# Reading a nanobody interface on a Pseudomonas response regulator

We start with a 118-residue nanobody, modelled against the helices and a neighbouring loop of a Pseudomonas two-component response regulator.

Target: MIASWESVGRIDGNVVIVEDDPTLLRITQYIVEELGAKTVTFETADQALEYLVQSSLHCCIVIADYGVPGQINGMDLVRIVREKWPSVKTLLMSGYPLLPETVPYPTVYLPKPWTVDQLLFSISRLLRPGTPDQKL

Starting nanobody: QVQLVESGGGLVRPGGSLRLSCAASGSGFEILLFGWYRQAPGKQRELVARILTDGSIDYADSVKGRFTISRDNAKNAVYLQMNSLKPEDTAVYYCNALALAGGLYSYWGQGTQVTVSS

Computed backbone of the complex, before any changes:
């Protein structure tokens, strides 16, 4: 199924985005905000984690790039979030090929490069857990 | 505040083994991640191994199959079993912890010397 903007649904809450490429950060932020979210953006997973320690109650989704600078990377962030705040949904992006079994369930994995449709489909999987994976 | 105390370093011949220990002390903290780092003379500090609160483990490529990290959550301790030691493993080994302690903080031990020499 090809995801459309309407079929994804609306995001109610804050979305944390961790991406050190400023172009990808702005594109990701734009797409997520078009779905109704407020966004908080960081270039490092360390900064994002510090924010979540203070404010996880208002965060519904973490979108993290694997390869960000700092003491922890995006995979580490996702693992900590899954353990500490399991109600927060997680999306991990990577240009580095990851074995799917290394990604903590139920984190959605989105390989780079991605299209807008692929990002929208990944978000729909976050909003509707258990939706069967479909090839485009 | 969290204090980290390492132990178990020393002099060993090539092919030998050492077990490093690091205990976190204090109150009002939760350790999210333990790490072992090392710094050889004239080199930058590098990650050796780390273990997250969910039990996930990462090793540097140079130590995979020879070193094993583990943690004891009841003792707030982390261990590094180092087998098949080589001269290039000679370094000061540092314990690191990323912890919740009224905020998010990174703590470092003072280091323990490991020397692998004939």
């Amino acid at each position: 199924m090809i995801a459309s903007w309407e079929s994804v649904g609306r995001i109610d809450g804050n979305v944390v985005i961790v991406e050190d490429d400023p172009t990808l950060l702005r594109i990701t932020q734009y797409i997520v905000e078009e779905l109704g979210a407020k966004t908080v953006t960081f270039e490092t997973a360390d900064q994002a984690l510090e924010y979540l320690v203070q404010s996880s109650l208002h965060c519904c989704i973490v979108i993290a790039d694997y390869g960000v600078p700092g003491q922890i990377n995006g995979m580490d962030l996702v693992r900590i979030v899954r353990e500490k705040w399991p109600s927060v949904k997680t999306l991990l992006m990577s240009g580095y090929p990851l074995l799917p079994e290394t990604v903590p369930y139920p984190t959605v994995y989105l390989p780079k490069p991605w299209t807008v449709d692929q990002l929208l489909f990944s978000i729909s999987r976050l909003l509707r857990p258990g939706t069967p994976d479909q090839k485009l | 505040q969290v204090q980290l105390v390492e132990s178990g370093g020393g002099l060993v011949r090539p092919g030998g083994s050492l077990r490093l220990s690091c205990a976190a002390s204090g109150s009002g903290f939760e350790i999210l991640l333990f790490g072992w780092y090392r710094q050889a003379p004239g080199k930058q500090r590098e990650l050796v191994a780390r273990i997250l609160t969910d039990g996930s483990i990462d090793y540097a490529d140079s130590v995979k199959g020879r070193f094993t990290i583990s943690r004891d959550n009841a003792k707030n301790a982390v261990y590094l079993q180092m087998n098949s030691l080589k001269p290039e493993d000679t370094a000061v080994y540092y314990c690191n912890a990323l912890a919740l302690a009224g905020g998010l903080y990174s703590y470092w031990g003072q280091g323990t010397q490991v020397t692998v020499s004939s």

Numbering runs sequentially along each chain, without an antibody scheme. Every structure, gain, loss and tie here is a computational estimate, never a measurement.

In CDR1, Glu30 forms a salt bridge with target Lys84, which Leu32 also touches. In CDR2, Arg50 pairs with target Asp76, while Leu52, Thr53 and Ser56 lie along target Asp76, Arg79 and Glu83. In CDR3, Asn96 and Ser106 hydrogen-bond to target Gln71, and Leu100 and Leu104 cover target Leu49, Glu50 and Val53.

Each mutant is compared with the incumbent, the best design so far. Replacements are always in the nanobody.

## Asp58Phe

Does Asp58Phe make the nanobody bind better?

Prediction: No, it binds far worse. Asp58 in CDR2 sits near target Asp76, so removing its negative charge might seem helpful. Yet the mutant finds no reliable placement on the target. An aromatic ring may be too bulky here, but no contacts are available to test that idea.

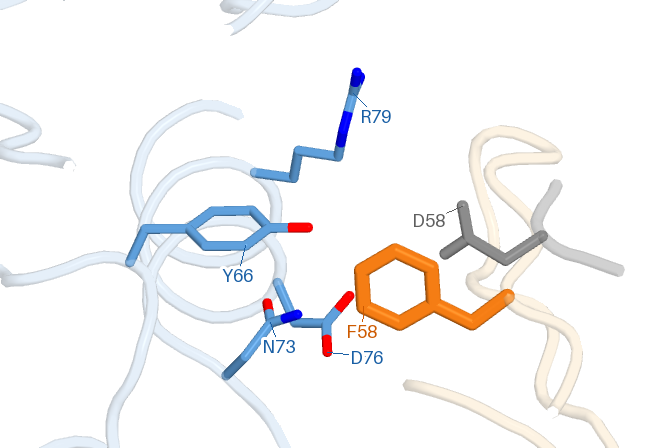
Asp58Phe near target Tyr66, Asn73, Asp76 and Arg79, with the old side chain gray, the new one orange and target residues blue. In every panel, a dashed line is a polar contact in that particular model; the text counts only contacts that most of the models share.

## Ser56Phe

Which tag fits Ser56Phe: better, worse or tie?

Prediction: Better. This CDR2 position gives up a hydrogen bond to target Arg79 but still rests against it, and aromatic faces suit arginine's flat, charged end. Binder Asp54 also gains a salt bridge to Arg79, and binder Asp58 no longer crowds target Asp76, so the benefit may be partly indirect. This mutant becomes the incumbent.

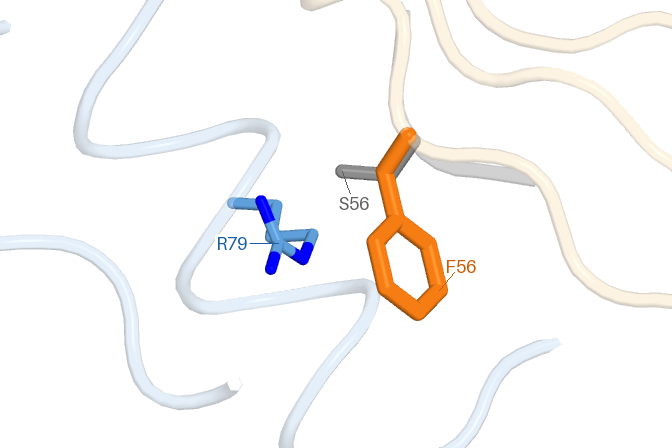
Ser56Phe beside target Arg79.

## Leu32Gln

Does Leu32Gln improve complementarity with the target?

Prediction: No, binding worsens. Leucine in CDR1 lies against target Lys84, whereas glutamine shifts to target Ile80, a nonpolar partner that probably suits an amide poorly. Binder Thr53 gains a hydrogen bond to target Glu83, but binder Asn96 loses its bond to target Gln71. We keep Leu32.

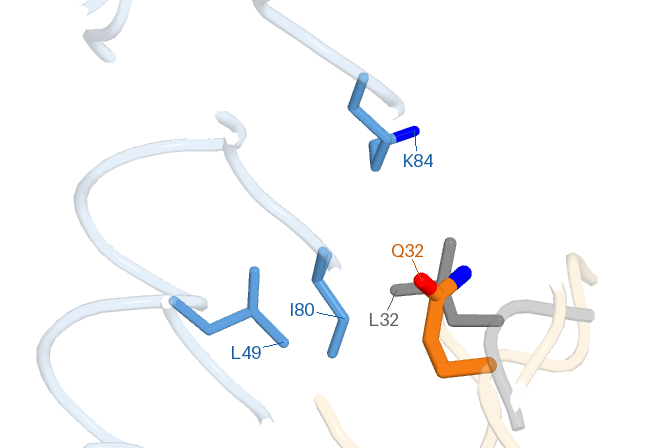
Leu32Gln with target Leu49, Ile80 and Lys84.

## Asp54Gln

Does Asp54Gln strengthen binding?

Prediction: No, it binds worse. The CDR2 salt bridge to target Arg79 gives way to hydrogen bonds with that residue's backbone and with target Glu83. Binder Leu52 also loses touch with target Asp76. Neutral hydrogen bonds apparently cannot make up for the charge pair.

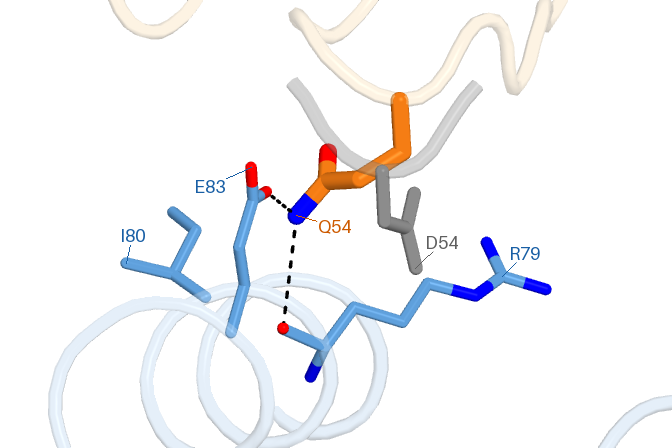
Asp54Gln with target Arg79, Ile80 and Glu83.

## Asp54Lys

Is Asp54Lys better, worse or a tie?

Prediction: Worse, by a large margin. Lysine leaves target Arg79 and leans against target Glu83 without forming a salt bridge. Removing the negative charge hurts and reversing it hurts more, which suggests that Arg79 wants an acidic partner here. Asp54 stays.

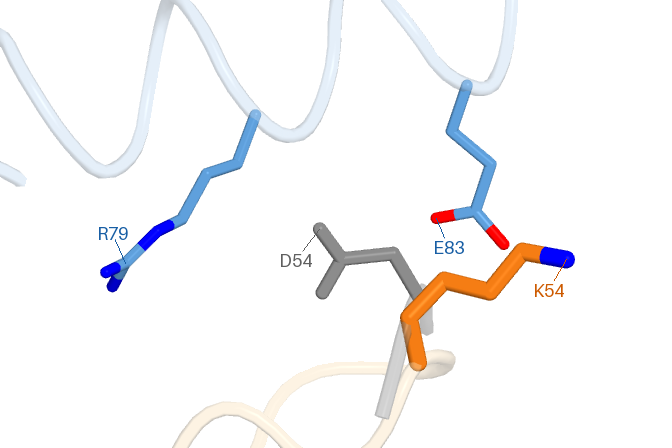
Asp54Lys with target Arg79 and Glu83.

## Arg50Lys

Does Arg50Lys improve the fit at the interface?

Prediction: Yes, binding improves. Lysine keeps the CDR2 salt bridge to target Asp76 and also nestles against that residue. Binder Leu32 now reaches target Ile80 and Phe56 reaches target Met75, although Thr53 eases away from target Glu83. The slimmer cation may let the surfaces settle together. Lys50 joins Phe56 in the incumbent.

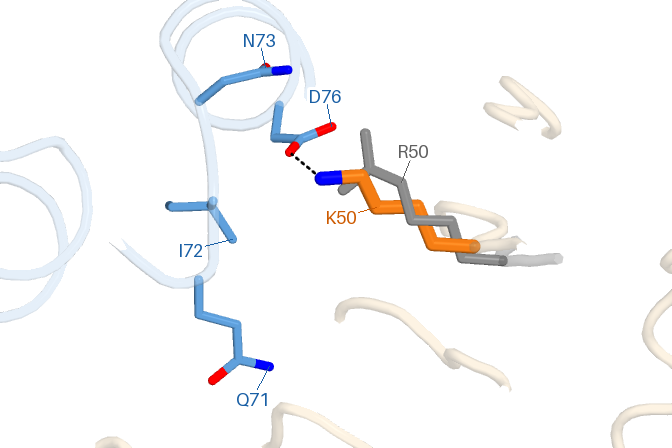
Arg50Lys with target Gln71, Ile72, Asn73 and Asp76.

## Thr53Gln, Phe56Tyr and Leu104Ile

Do Thr53Gln, Phe56Tyr and Leu104Ile together make a better binder?

Prediction: Yes, binding goes up. In CDR2, Gln53 only grazes target Glu83 and Lys84, while Tyr56 preserves the ring's contacts with target Met75 and Arg79. In CDR3, Ile104 adds target Val53 to leucine's partners, Leu49 and Glu50. This comparison cannot assign the credit, and all three replacements enter the incumbent.

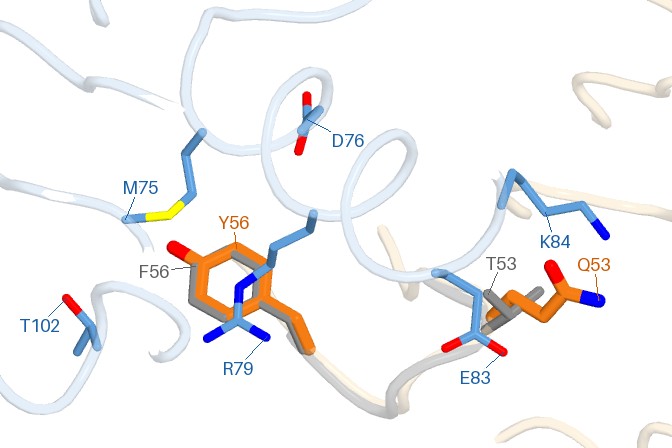
Phe56Tyr and Thr53Gln with target Met75, Asp76, Arg79, Glu83 and Lys84.

## Asn96Asp

How would you tag Asn96Asp: better, worse or tie?

Prediction: Much worse. Both side chains hydrogen-bond from CDR3 to target Gln71, so the contacts do not explain the drop. One possibility is that a charge is costly to shelter from water here. We retain Asn96.

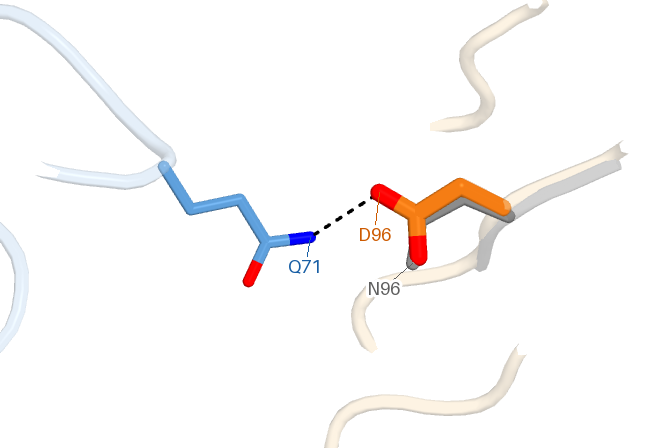
Asn96Asp beside target Gln71.

## Leu33Gly, Leu52Phe and Ile104Tyr

Do Leu33Gly, Leu52Phe and Ile104Tyr improve complementarity?

Prediction: No, binding worsens sharply. Glycine in CDR1 drops leucine's faint contacts with target Ile72 and Asp76. Phe52 exchanges target Arg79 for Ile80, and Tyr104 hydrogen-bonds to target Asp46 but leaves Val53. Added loop flexibility or either bulky ring could be responsible, and none is carried forward.

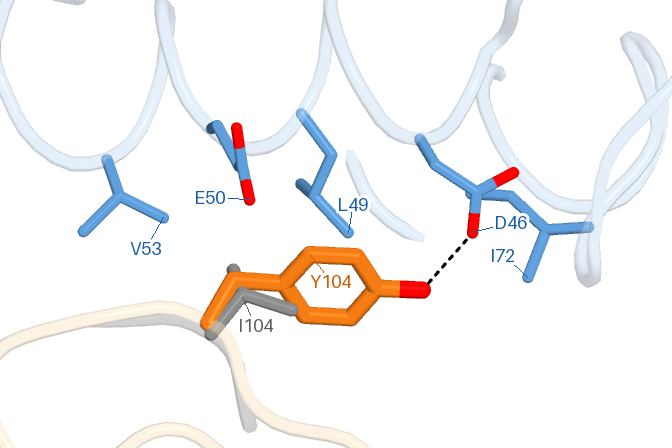
Ile104Tyr with target Asp46, Leu49, Glu50, Val53 and Ile72.

## Leu52Ile, Asn96Lys and Leu98Arg

Do Leu52Ile, Asn96Lys and Leu98Arg make the nanobody bind better?

Prediction: No, it binds far worse. Ile52 holds target Asp76 but loses Arg79. Lys96 still bonds to target Gln71, while binder Ser106 stops doing so. Arg98 in CDR3 trades light contacts with target Leu49, Gln71 and Ile72 for a salt bridge to Asp46. That new charge pair does not rescue the combination, and the incumbent stands.

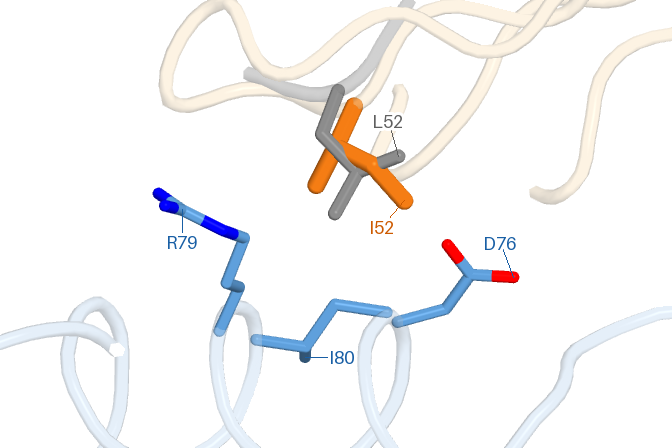
Leu52Ile with target Asp76, Arg79 and Ile80.

## Glu30Arg, Leu52Asn and Tyr56Arg

Is the mutant with Glu30Arg, Leu52Asn and Tyr56Arg better, worse or tied?

Prediction: Far worse. No dependable binding arrangement emerges, so we can reason only from the old contacts. Arginines replace the partners of target Lys84 and Arg79, plausibly causing repulsion, while Asn52 removes nonpolar surface beside target Asp76 and Arg79. Their separate costs are unknown, and all are discarded.

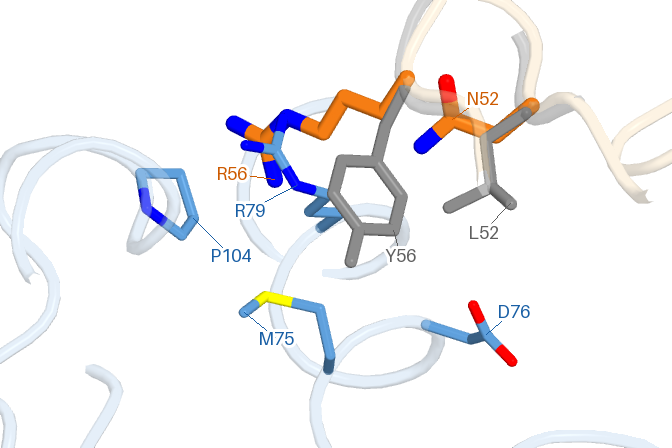
Tyr56Arg and Leu52Asn, laid onto the earlier design's pose, with target Met75, Asp76, Arg79 and Pro104.

## Leu100Arg

Does Leu100Arg improve the match with the target?

Prediction: No, binding falls steeply. Leucine in CDR3 sits against target Val53, whereas arginine merely brushes Val53 and Trp85. A hydrophobic contact seems to have been exchanged for a charge with no partner. Leu100 remains.

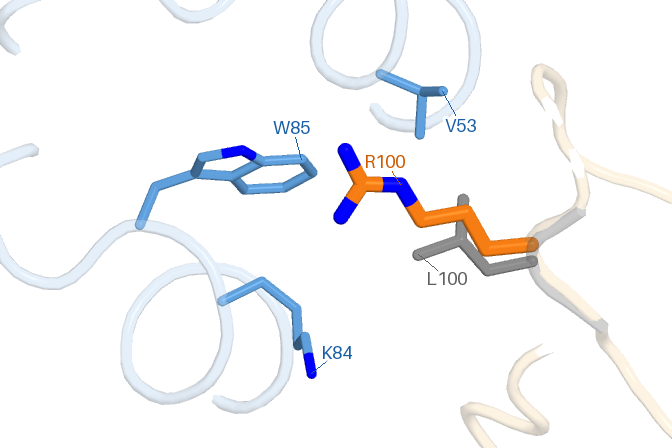
Leu100Arg with target Val53, Lys84 and Trp85.

## Leu52Ser, Tyr56Thr and Gly102Ile

Do Leu52Ser, Tyr56Thr and Gly102Ile raise binding?

Prediction: No, it drops a long way. Ser52 makes no lasting contact, Thr56 keeps target Arg79 but loses Met75, and binder Asp54 loses its salt bridge to Arg79. In CDR3, Ile102 lacks glycine's backbone hydrogen bond to target Gln54. Either loop could account for the decline, so we keep the incumbent without blaming one replacement.

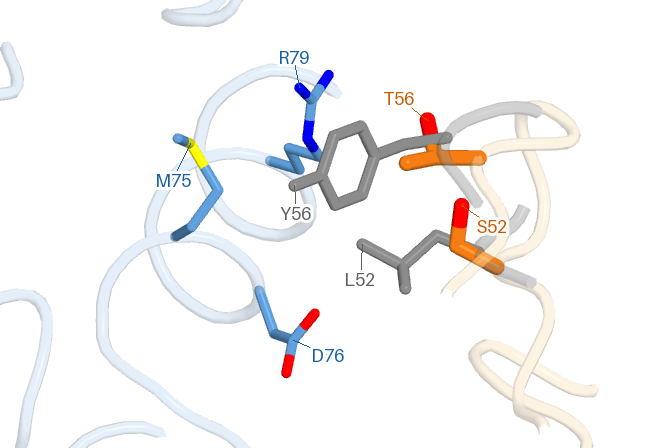
Tyr56Thr and Leu52Ser with target Met75, Asp76 and Arg79.

## Ile104Leu

Which tag goes on Ile104Leu: better, worse or tie?

Prediction: Tie. Restoring leucine loses target Val53 but keeps Leu49 and Glu50. The extra contact therefore seems to matter little, and the earlier three-way gain probably owes more to Gln53, Tyr56 or both. The incumbent keeps Ile104.

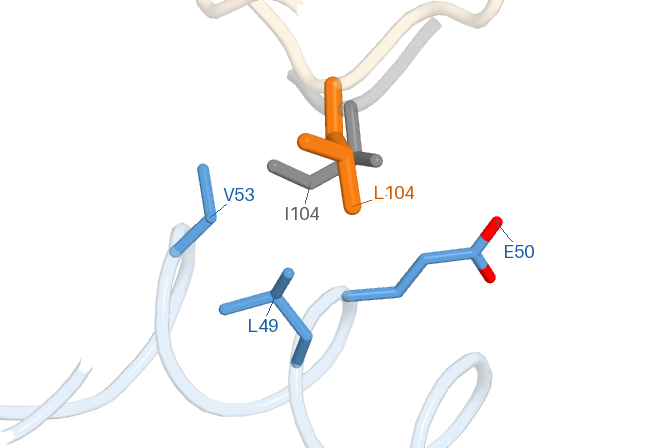
Ile104Leu with target Leu49, Glu50 and Val53.

## Leu33Lys, Asn96Asp and Ile104Ser

Do Leu33Lys, Asn96Asp and Ile104Ser improve complementarity?

Prediction: No, binding worsens greatly. Lys33 gains a hydrogen bond to the backbone of target Gln71, but Asp96 now only skims that residue. Ser104 abandons target Leu49, Glu50 and Val53. Since Asn96Asp alone is heavily penalized, we cannot tell what the other replacements cost. None is kept.

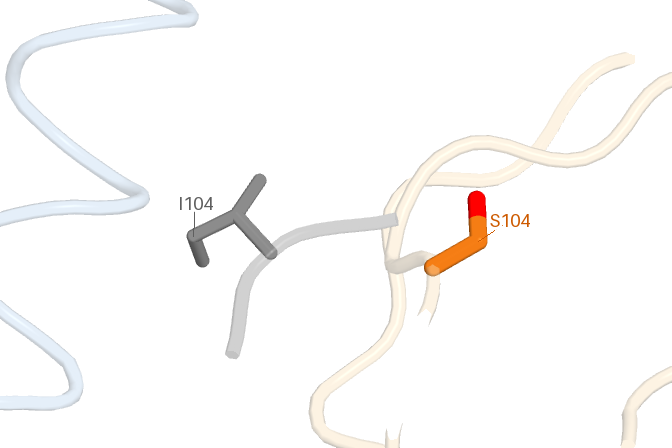
Ile104Ser, with the old binder laid onto the new pose and no target residue near enough to draw.

## Leu32Tyr, Asn96Gln and Ile104Met

Do Leu32Tyr, Asn96Gln and Ile104Met make the nanobody bind better?

Prediction: No, it binds worse. Tyr32 retains target Ile80 and Lys84, and Gln96 still bonds to target Gln71. Met104 trades target Val53 for Asp46 and adds a backbone hydrogen bond to Glu50. Elsewhere, binder Glu30 loses its salt bridge to target Lys84, and binder Asp54 approaches the similarly negative target Glu83. These electrostatic changes may explain the loss, though no single replacement can be blamed.

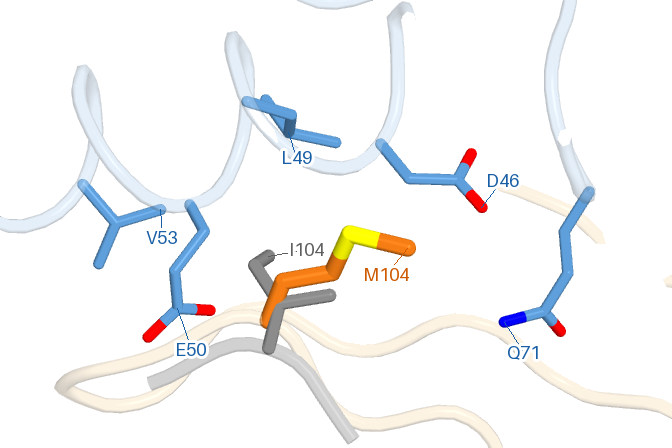
Ile104Met with target Asp46, Leu49, Glu50, Val53 and Gln71.

## The resulting design

The best design carries Arg50Lys, Thr53Gln, Ser56Tyr and Leu104Ile. Its interface is modelled with confidence, and it is predicted to bind far better than the start.

Final nanobody: QVQLVESGGGLVRPGGSLRLSCAASGSGFEILLFGWYRQAPGKQRELVAKILQDGYIDYADSVKGRFTISRDNAKNAVYLQMNSLKPEDTAVYYCNALALAGGIYSYWGQGTQVTVSS

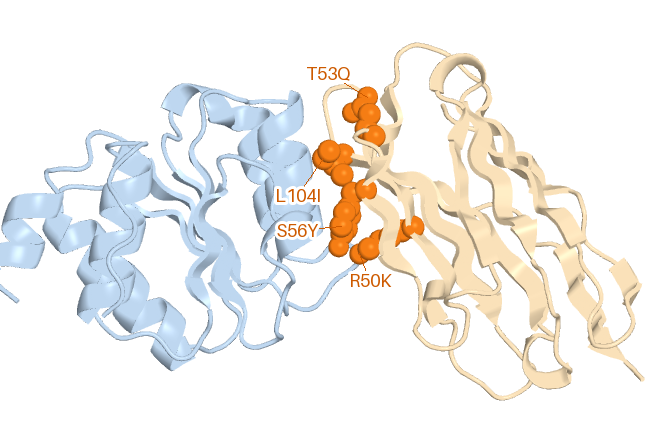
The whole final complex, target pale blue and nanobody pale orange, with side chains that differ from the start as orange spheres.

## What does this target want?

Around target Met75, Asp76 and Arg79, the predictions favor lysine at binder position 50, aspartate at 54 and an aromatic ring at 56. Leu52 touches both Asp76 and Arg79, and every mutant replacing it fares much worse, though always with other replacements present. Near target Ile80 and Lys84, the favored design keeps binder Leu32 and the acidic Glu30.

Along target Leu49, Glu50 and Val53, the predictions favor leucine at binder position 100 and either leucine or isoleucine at 104. Binder Asn96 and Ser106 offer neutral hydrogen bonds to target Gln71, and the backbone of Gly102 meets target Gln54.

The predictions argue against glutamine at binder position 32, losing or reversing the charge at 54, phenylalanine at 58, aspartate at 96 and arginine at 100. A new hydrogen bond or salt bridge is no guarantee of a predicted gain, so judge each replacement by what the rest of the interface keeps.